# Substitutions in a minibinder against a beta flower protein

The target is a 4-fold beta flower domain-containing protein from the Patescibacteria group.

Target sequence: MEEIDVIYNRYGTPMLRLLEDGRLVSFTGKSIGFIKESNLFNYSGEYCGWFENGIMRDQNGHCVGFGENASDFPAPFFPFKQFKPFPGFVEFEPFRPFTGFIPFKPLKTFSWSEKDPISLFFK

The site lies mostly on loops. It includes the target's S26 to K30 stretch, I32, N42 to S44, F86, and I118 to K123 at the end of the chain. The binder has 63 residues and meets it with two helices and their connecting loop.

Starting binder: MKYTLEELKRMSRRLLRKSSRAARGAVEADDEEDAEYYFRKFNQYDEKGLKVLELIREAEAAQ

Co-folded model of the target and the binder:
Amino acid sequence: MEEIDVIYNRYGTPMLRLLEDGRLVSFTGKSIGFIKESNLFNYSGEYCGWFENGIMRDQNGHCVGFGENASDFPAPFFPFKQFKPFPGFVEFEPFRPFTGFIPFKPLKTFSWSEKDPISLFFK
Amino acid sequence: MKYTLEELKRMSRRLLRKSSRAARGAVEADDEEDAEYYFRKFNQYDEKGLKVLELIREAEAAQ
Repeated sequence: MEEIDVIYNRYGTPMLRLLEDGRLVSFTGKSIGFIKESNLFNYSGEYCGWFENGIMRDQNGHCVGFGENASDFPAPFFPFKQFKPFPGFVEFEPFRPFTGFIPFKPLKTFSWSEKDPISLFFK
Repeated sequence: MKYTLEELKRMSRRLLRKSSRAARGAVEADDEEDAEYYFRKFNQYDEKGLKVLELIREAEAAQ
């Protein structure tokens, strides 16, 4: 299972690995959420935000995190990327639930979210 | 006393299971206080898991 991107928080800390099957996994190997047609879901099937042009956004259009080649606009200033830890063995994926309602996307903002790339998937 | 590589790997797998259970609890919780409690537990186990993975990499590099 190949890593195709890494998602960094507002401080440049690497938080999640995007795998080729659409999983977002922590560096310890935990499946945190998954992407389906640019939309982000947790494992209860709840819509959490979206990932577009290398930027992860919350339901207010604020930037949650950025990828290796982020190019979306508008966007905040991105910090330098910190060193990635060596990843752990990726666990077997939990069963993917039916996904919930996908609301209309808000306007994108220049602001950072109160959420980070992991906490986006939790209440 | 240092742990063997096999002991570290068992610790890592156990920590991953605990963090996964806590994450599920956080997502499935009925009220906000329970969700916050389980999310804190997830973070505690995940942080320990990263430290154990670092020890494993160090032990493997020394072989």

All structures and binding changes here come from computation, not from measurement. Each variant is made from, and compared with, the working design, the best one so far.

## A26G

Binder A26, in the first helix, rests against target F122. With glycine, predicted affinity falls sharply, and no reliable complex emerges. Losing the methyl group probably removes packing and loosens the helix.

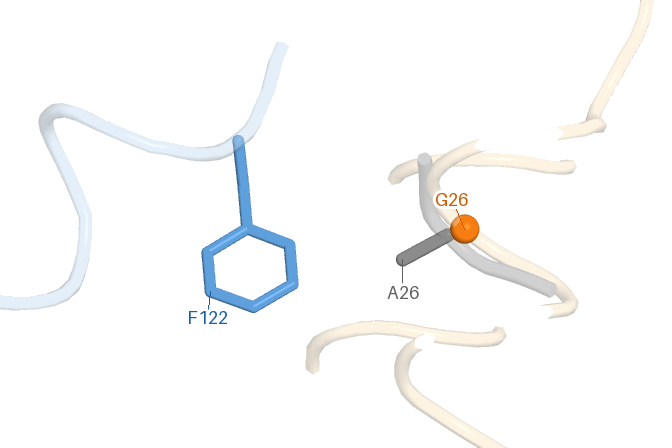
A26G beside target F122, overlaid on the earlier pose, with the old side chain gray, the new one orange and target residues blue. Each close-up shows one of several predicted models, with close polar atoms joined by dashes; the description keeps to bonds found in a majority of the models.

## A26I

Isoleucine replaces the same alanine against target F122. This variant is predicted to bind much worse, and its placement is uncertain. Together, the two results suggest a space that fits a methyl group but not a branched chain.

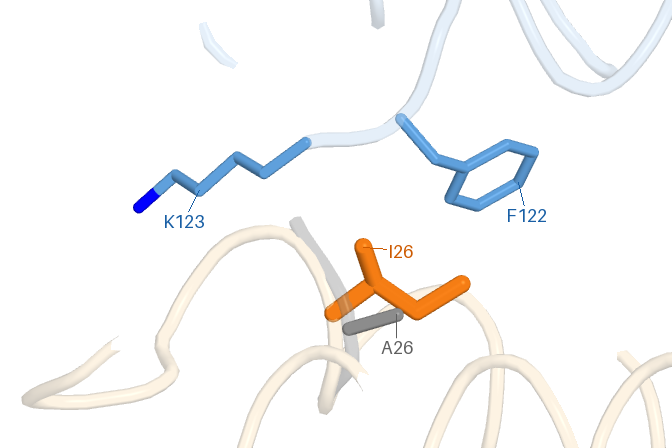
A26I near target F122 and K123, overlaid on the earlier pose.

## L16Q, F39W and F42D

Binder L16 touches target K30, F39 lies against target S119 and F122, and F42 against target I32 and I118. The combination is predicted to impair binding severely, leaving no dependable model. A charge among the isoleucines could be costly, though no substitution is isolated.

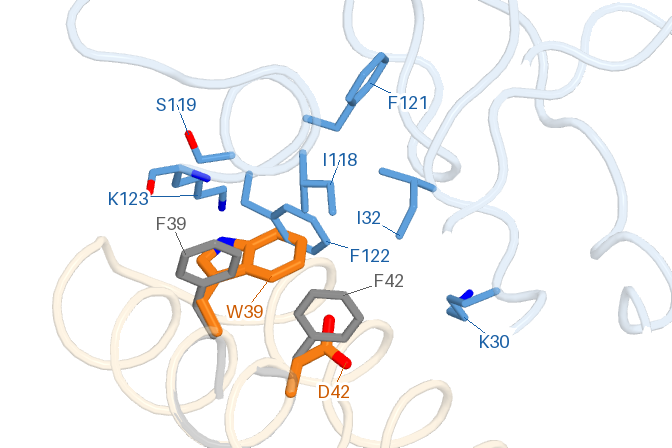
F39W and F42D near target K30, I32, I118 and F122, overlaid on the earlier pose.

## A29L

Binder A29, in the loop, hydrogen-bonds through its backbone to target K123. Predicted affinity rises greatly with leucine, and the variant becomes the working design.

The backbone bond persists, binder F42 gains contact with target F122, and binder A35 leaves target K123. Leucine adds no contact of its own, so its effect may be indirect, perhaps through loop shape.

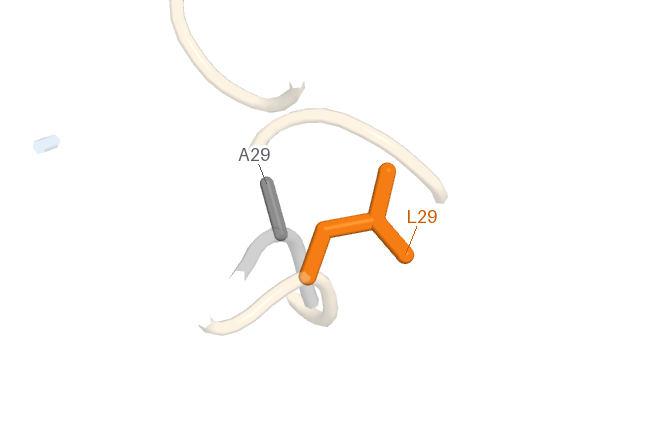
A29L, with no target residue close enough to draw.

## S20W

Binder S20, in the first helix, touches target K30 and hydrogen-bonds to target E91. Tryptophan is predicted to bind far worse, with no convincing arrangement of the partners. Its large ring probably suits this polar spot poorly.

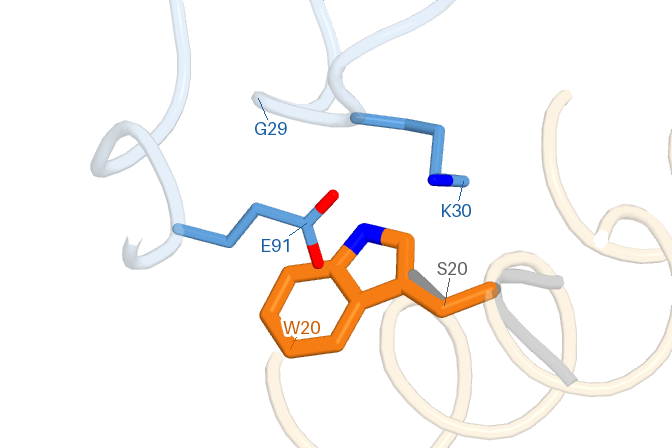
S20W near target G29, K30 and E91, overlaid on the earlier pose.

## A23V, V27I and D46E

Binder A23 touches target F122, V27 sits against target S44 and F122, and D46 hydrogen-bonds to target T28. These substitutions are predicted to improve binding, and all are carried forward.

V23 also reaches target K30. I27 adds contact with target Y43 and a backbone hydrogen bond to target S44, while E46 bonds to both target S26 and T28. Binder S20 loses its bond to target E91. Slightly larger side chains of similar chemistry seem to fill the site better, though their individual shares are unknown.

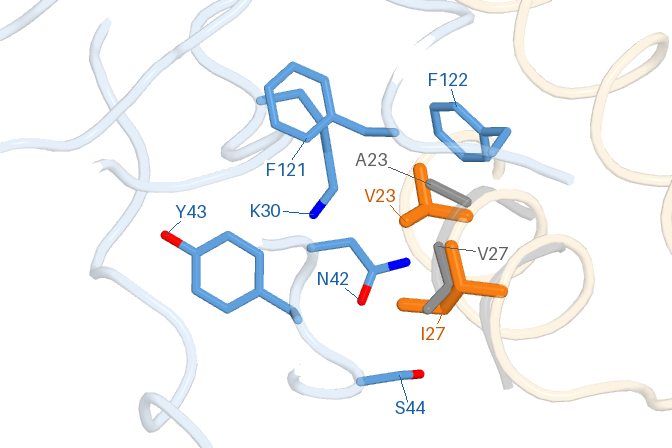
V27I and A23V among target K30, Y43, S44 and F122.

## L16M, I27E and L50M

Binder L16 now lies against target T28, I27 against target Y43, S44 and F122, and L50 against target F27 and T28. Predicted affinity falls steeply.

M16 adds contact with target K30, and M50 with target P85. E27 hydrogen-bonds to the backbone of target Y43 but abandons F122. That lost hydrophobic packing may outweigh the additions.

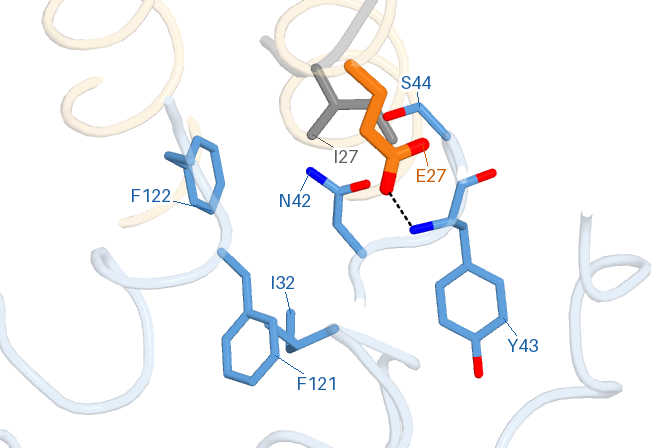
I27E near target Y43, S44 and F122.

## I27A, F39Y and E46S

Binder I27 and F39 both touch target F122, while E46 bonds to target S26 and T28. The variant is predicted to bind much worse and finds no settled position. Shortening residues 27 and 46 plausibly weakens separate parts of the interface, but the added hydroxyl at 39 may also matter.

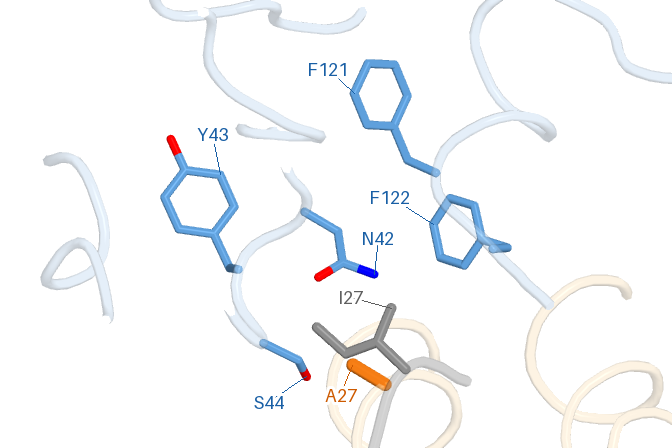
I27A near target Y43, S44 and F122, overlaid on the earlier pose.

## F42Q

Binder F42, in the second helix, nestles among target I32, I118 and F122. Glutamine alone is predicted to impair binding greatly, and the complex becomes uncertain. A polar amide is likely a poor replacement for a ring in this hydrophobic cluster.

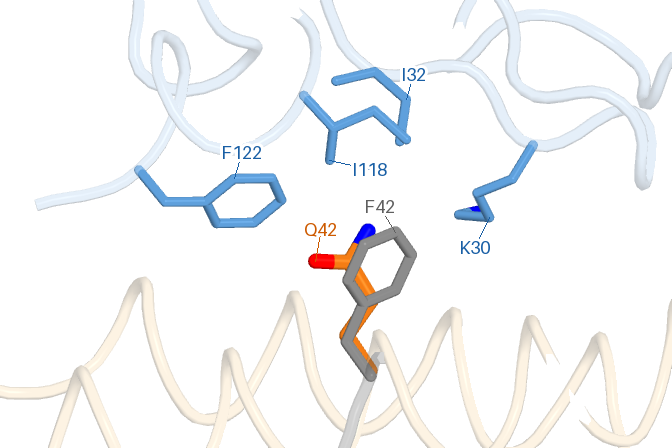
F42Q among target K30, I32, I118 and F122, overlaid on the earlier pose.

## S19F, E28R and R57Q

Binder S19 grazes target K30, E28 brushes target S44, and R57 lies against target F86. Predicted affinity falls a long way, with no trustworthy structure. The earlier contacts do not reveal whether added bulk, reversed charge or lost packing is responsible.

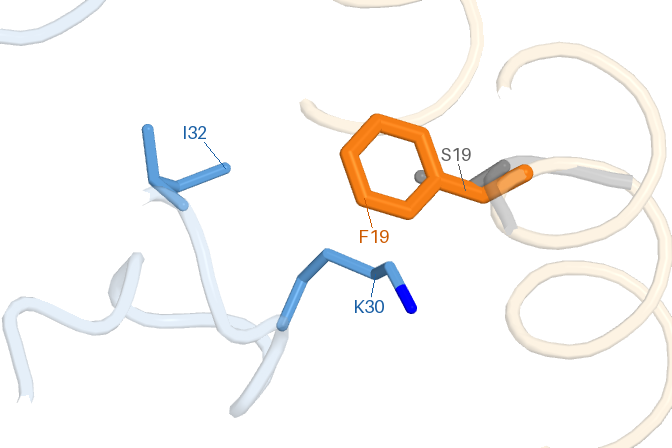
S19F near target K30 and I32, overlaid on the earlier pose.

## L16I, I27V and F39V

Binder L16 touches target T28, I27 spans target Y43, S44 and F122, and F39 meets target S119 and F122. This variant is predicted to bind worse.

I16 only skims target T28, V27 trades target Y43 and S44 for N42, and V39 keeps only target F122. Binder A26 gains a backbone bond, and binder D30 a salt bridge, with target K123. These apparently do not offset the thinner packing.

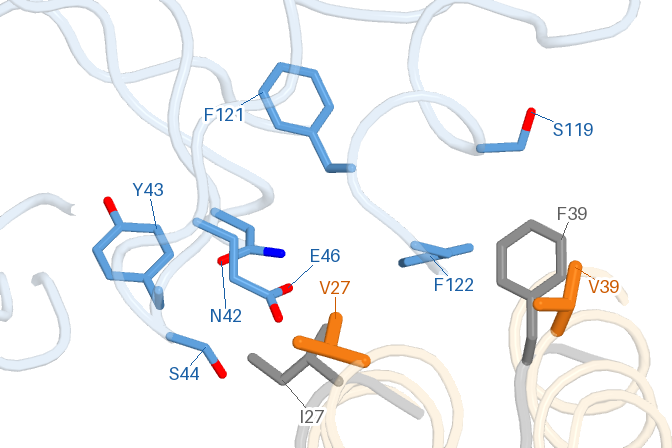
I27V and F39V near target N42, Y43, S44, S119 and F122.

## F39V, E46I and L50M

Binder F39 contacts target S119 and F122, E46 bonds to target S26 and T28, and L50 touches target F27 and T28. A large fall in predicted affinity follows, without a credible complex. V39 and M50 have each appeared in modelled complexes, so suspicion falls on I46, whose side chain cannot hydrogen-bond.

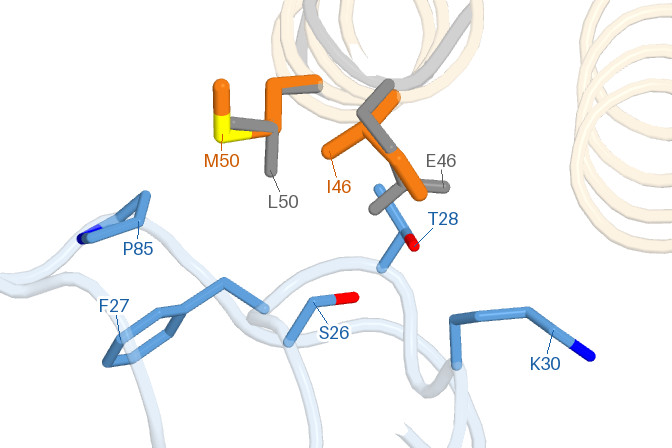
L50M and E46I near target S26, F27, T28 and P85, overlaid on the earlier pose.

## S20T, I27V and D30N

Binder S20 now hydrogen-bonds to target K30, I27 touches target Y43, S44 and F122, and D30 is in faint contact with target K123. The set is predicted to impair binding heavily.

T20 keeps its bond, but V27 loses target Y43 and F122 while gaining N42, and N30 has no stable partner. Reduced packing and the loss of a negative charge near target K123 may both contribute.

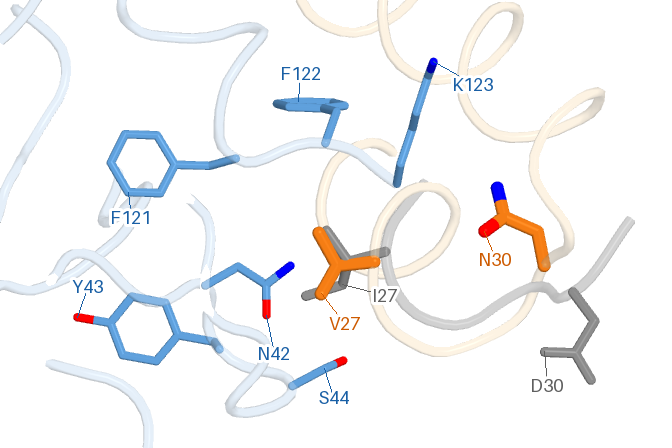
I27V and D30N near target N42, Y43, S44, F122 and K123.

## L16Q, F39A and R57F

Binder L16 rests on target T28, F39 on target S119 and F122, and R57 on target F86. Predicted affinity rises, making this the working design.

Q16 hydrogen-bonds to target T28 and K30, A39 retains target F122, and F57 sets an aromatic ring against target F86. Binder A26 and D30 engage target K123 through a backbone bond and a salt bridge. Binder I27 reaches target N42, while V23 leaves target F122.

Glutamine plausibly suits this polar loop, although the gain belongs to the whole set. Its presence here suggests that F39W or F42D caused the earlier loss involving L16Q.

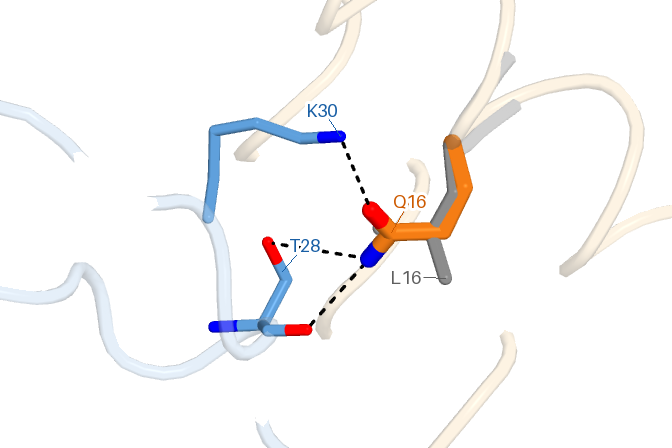
L16Q beside target T28 and K30.

## D30S, E46T and F57Y

Binder D30 pairs with target K123, E46 bonds to target S26 and T28, and F57 touches target F86. The variant is predicted to bind far worse, and its position is unresolved. Removing both carboxylates probably costs polar anchors, though the tyrosine cannot be excluded.

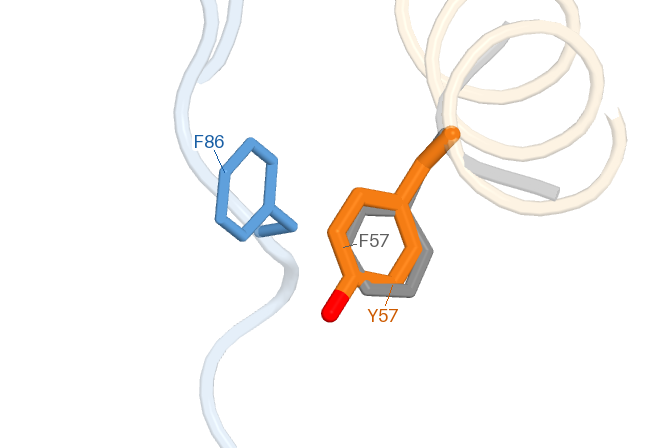
F57Y beside target F86, overlaid on the earlier pose.

## L29V, A39L and E46I

The backbone of binder L29 bonds to target K123, A39 touches target F122, and E46 bonds to target S26 and T28. Predicted affinity falls sharply, with no reliable placement. Every variant lacking an acid at 46 has fared this way, though always alongside other substitutions.

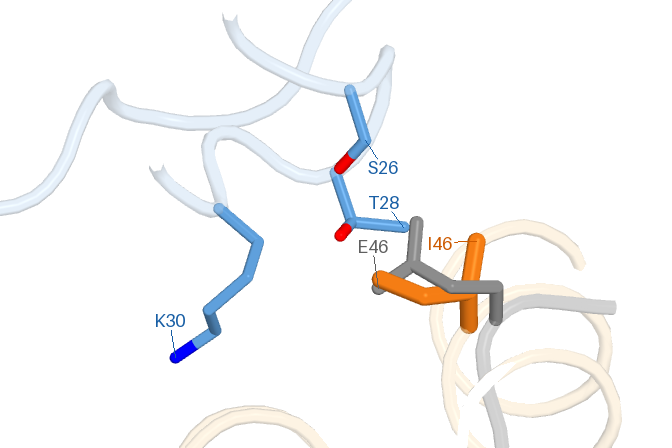
E46I near target S26, T28 and K30, overlaid on the earlier pose.

## S20W

Binder S20 hydrogen-bonds to target K30, this time in the design carrying Q16. Tryptophan is again predicted to impair binding greatly.

The ring lies against target K30 without that bond. Binder Q16 loses a hydrogen bond to target T28, and binder F42 loses contact with target K30, suggesting that the bulk disturbs its neighbours.

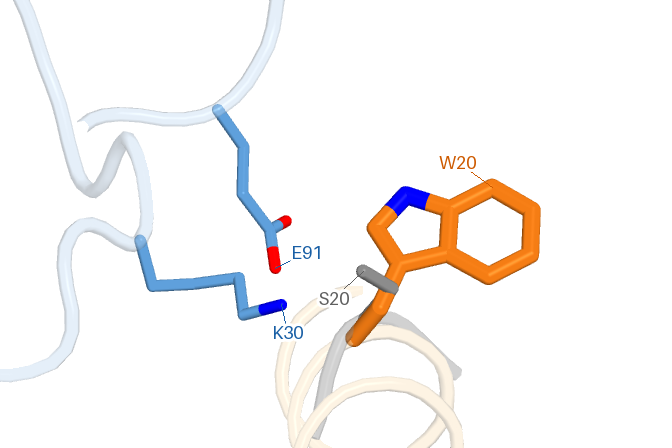
S20W near target K30 and E91.

## What the target wants

The best design carries L16Q, A23V, V27I, A29L, F39A, D46E and R57F. It is predicted to bind far better than the start, with a confidently modelled interface.

Final binder: MKYTLEELKRMSRRLQRKSSRAVRGAIELDDEEDAEYYARKFNQYEEKGLKVLELIFEAEAAQ

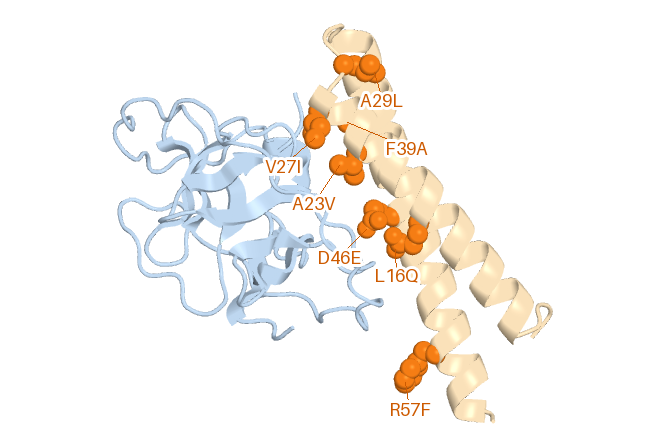
The final complex, with the target pale blue, the binder pale orange and substituted side chains as orange spheres.

The predictions favor hydrophobic packing around target F122, with binder alanine at 26, isoleucine at 27 and phenylalanine at 42, which also meets target I32 and I118. Alanine suffices at binder position 39. In the binder's loop, they favor leucine at 29 and an aspartate at 30 facing target K123.

Along the target's S26 to K30 stretch, they favor hydrogen-bonding partners: binder Q16, a small S20 and E46. Binder V23, L50 and L53 pack alongside, and F57 meets target F86.

Single substitutions argue most clearly against tryptophan at binder position 20, glycine or isoleucine at 26, and glutamine at 42. Combined substitutions argue, less directly, against shrinking or charging residue 27 and removing the acids at 30 and 46.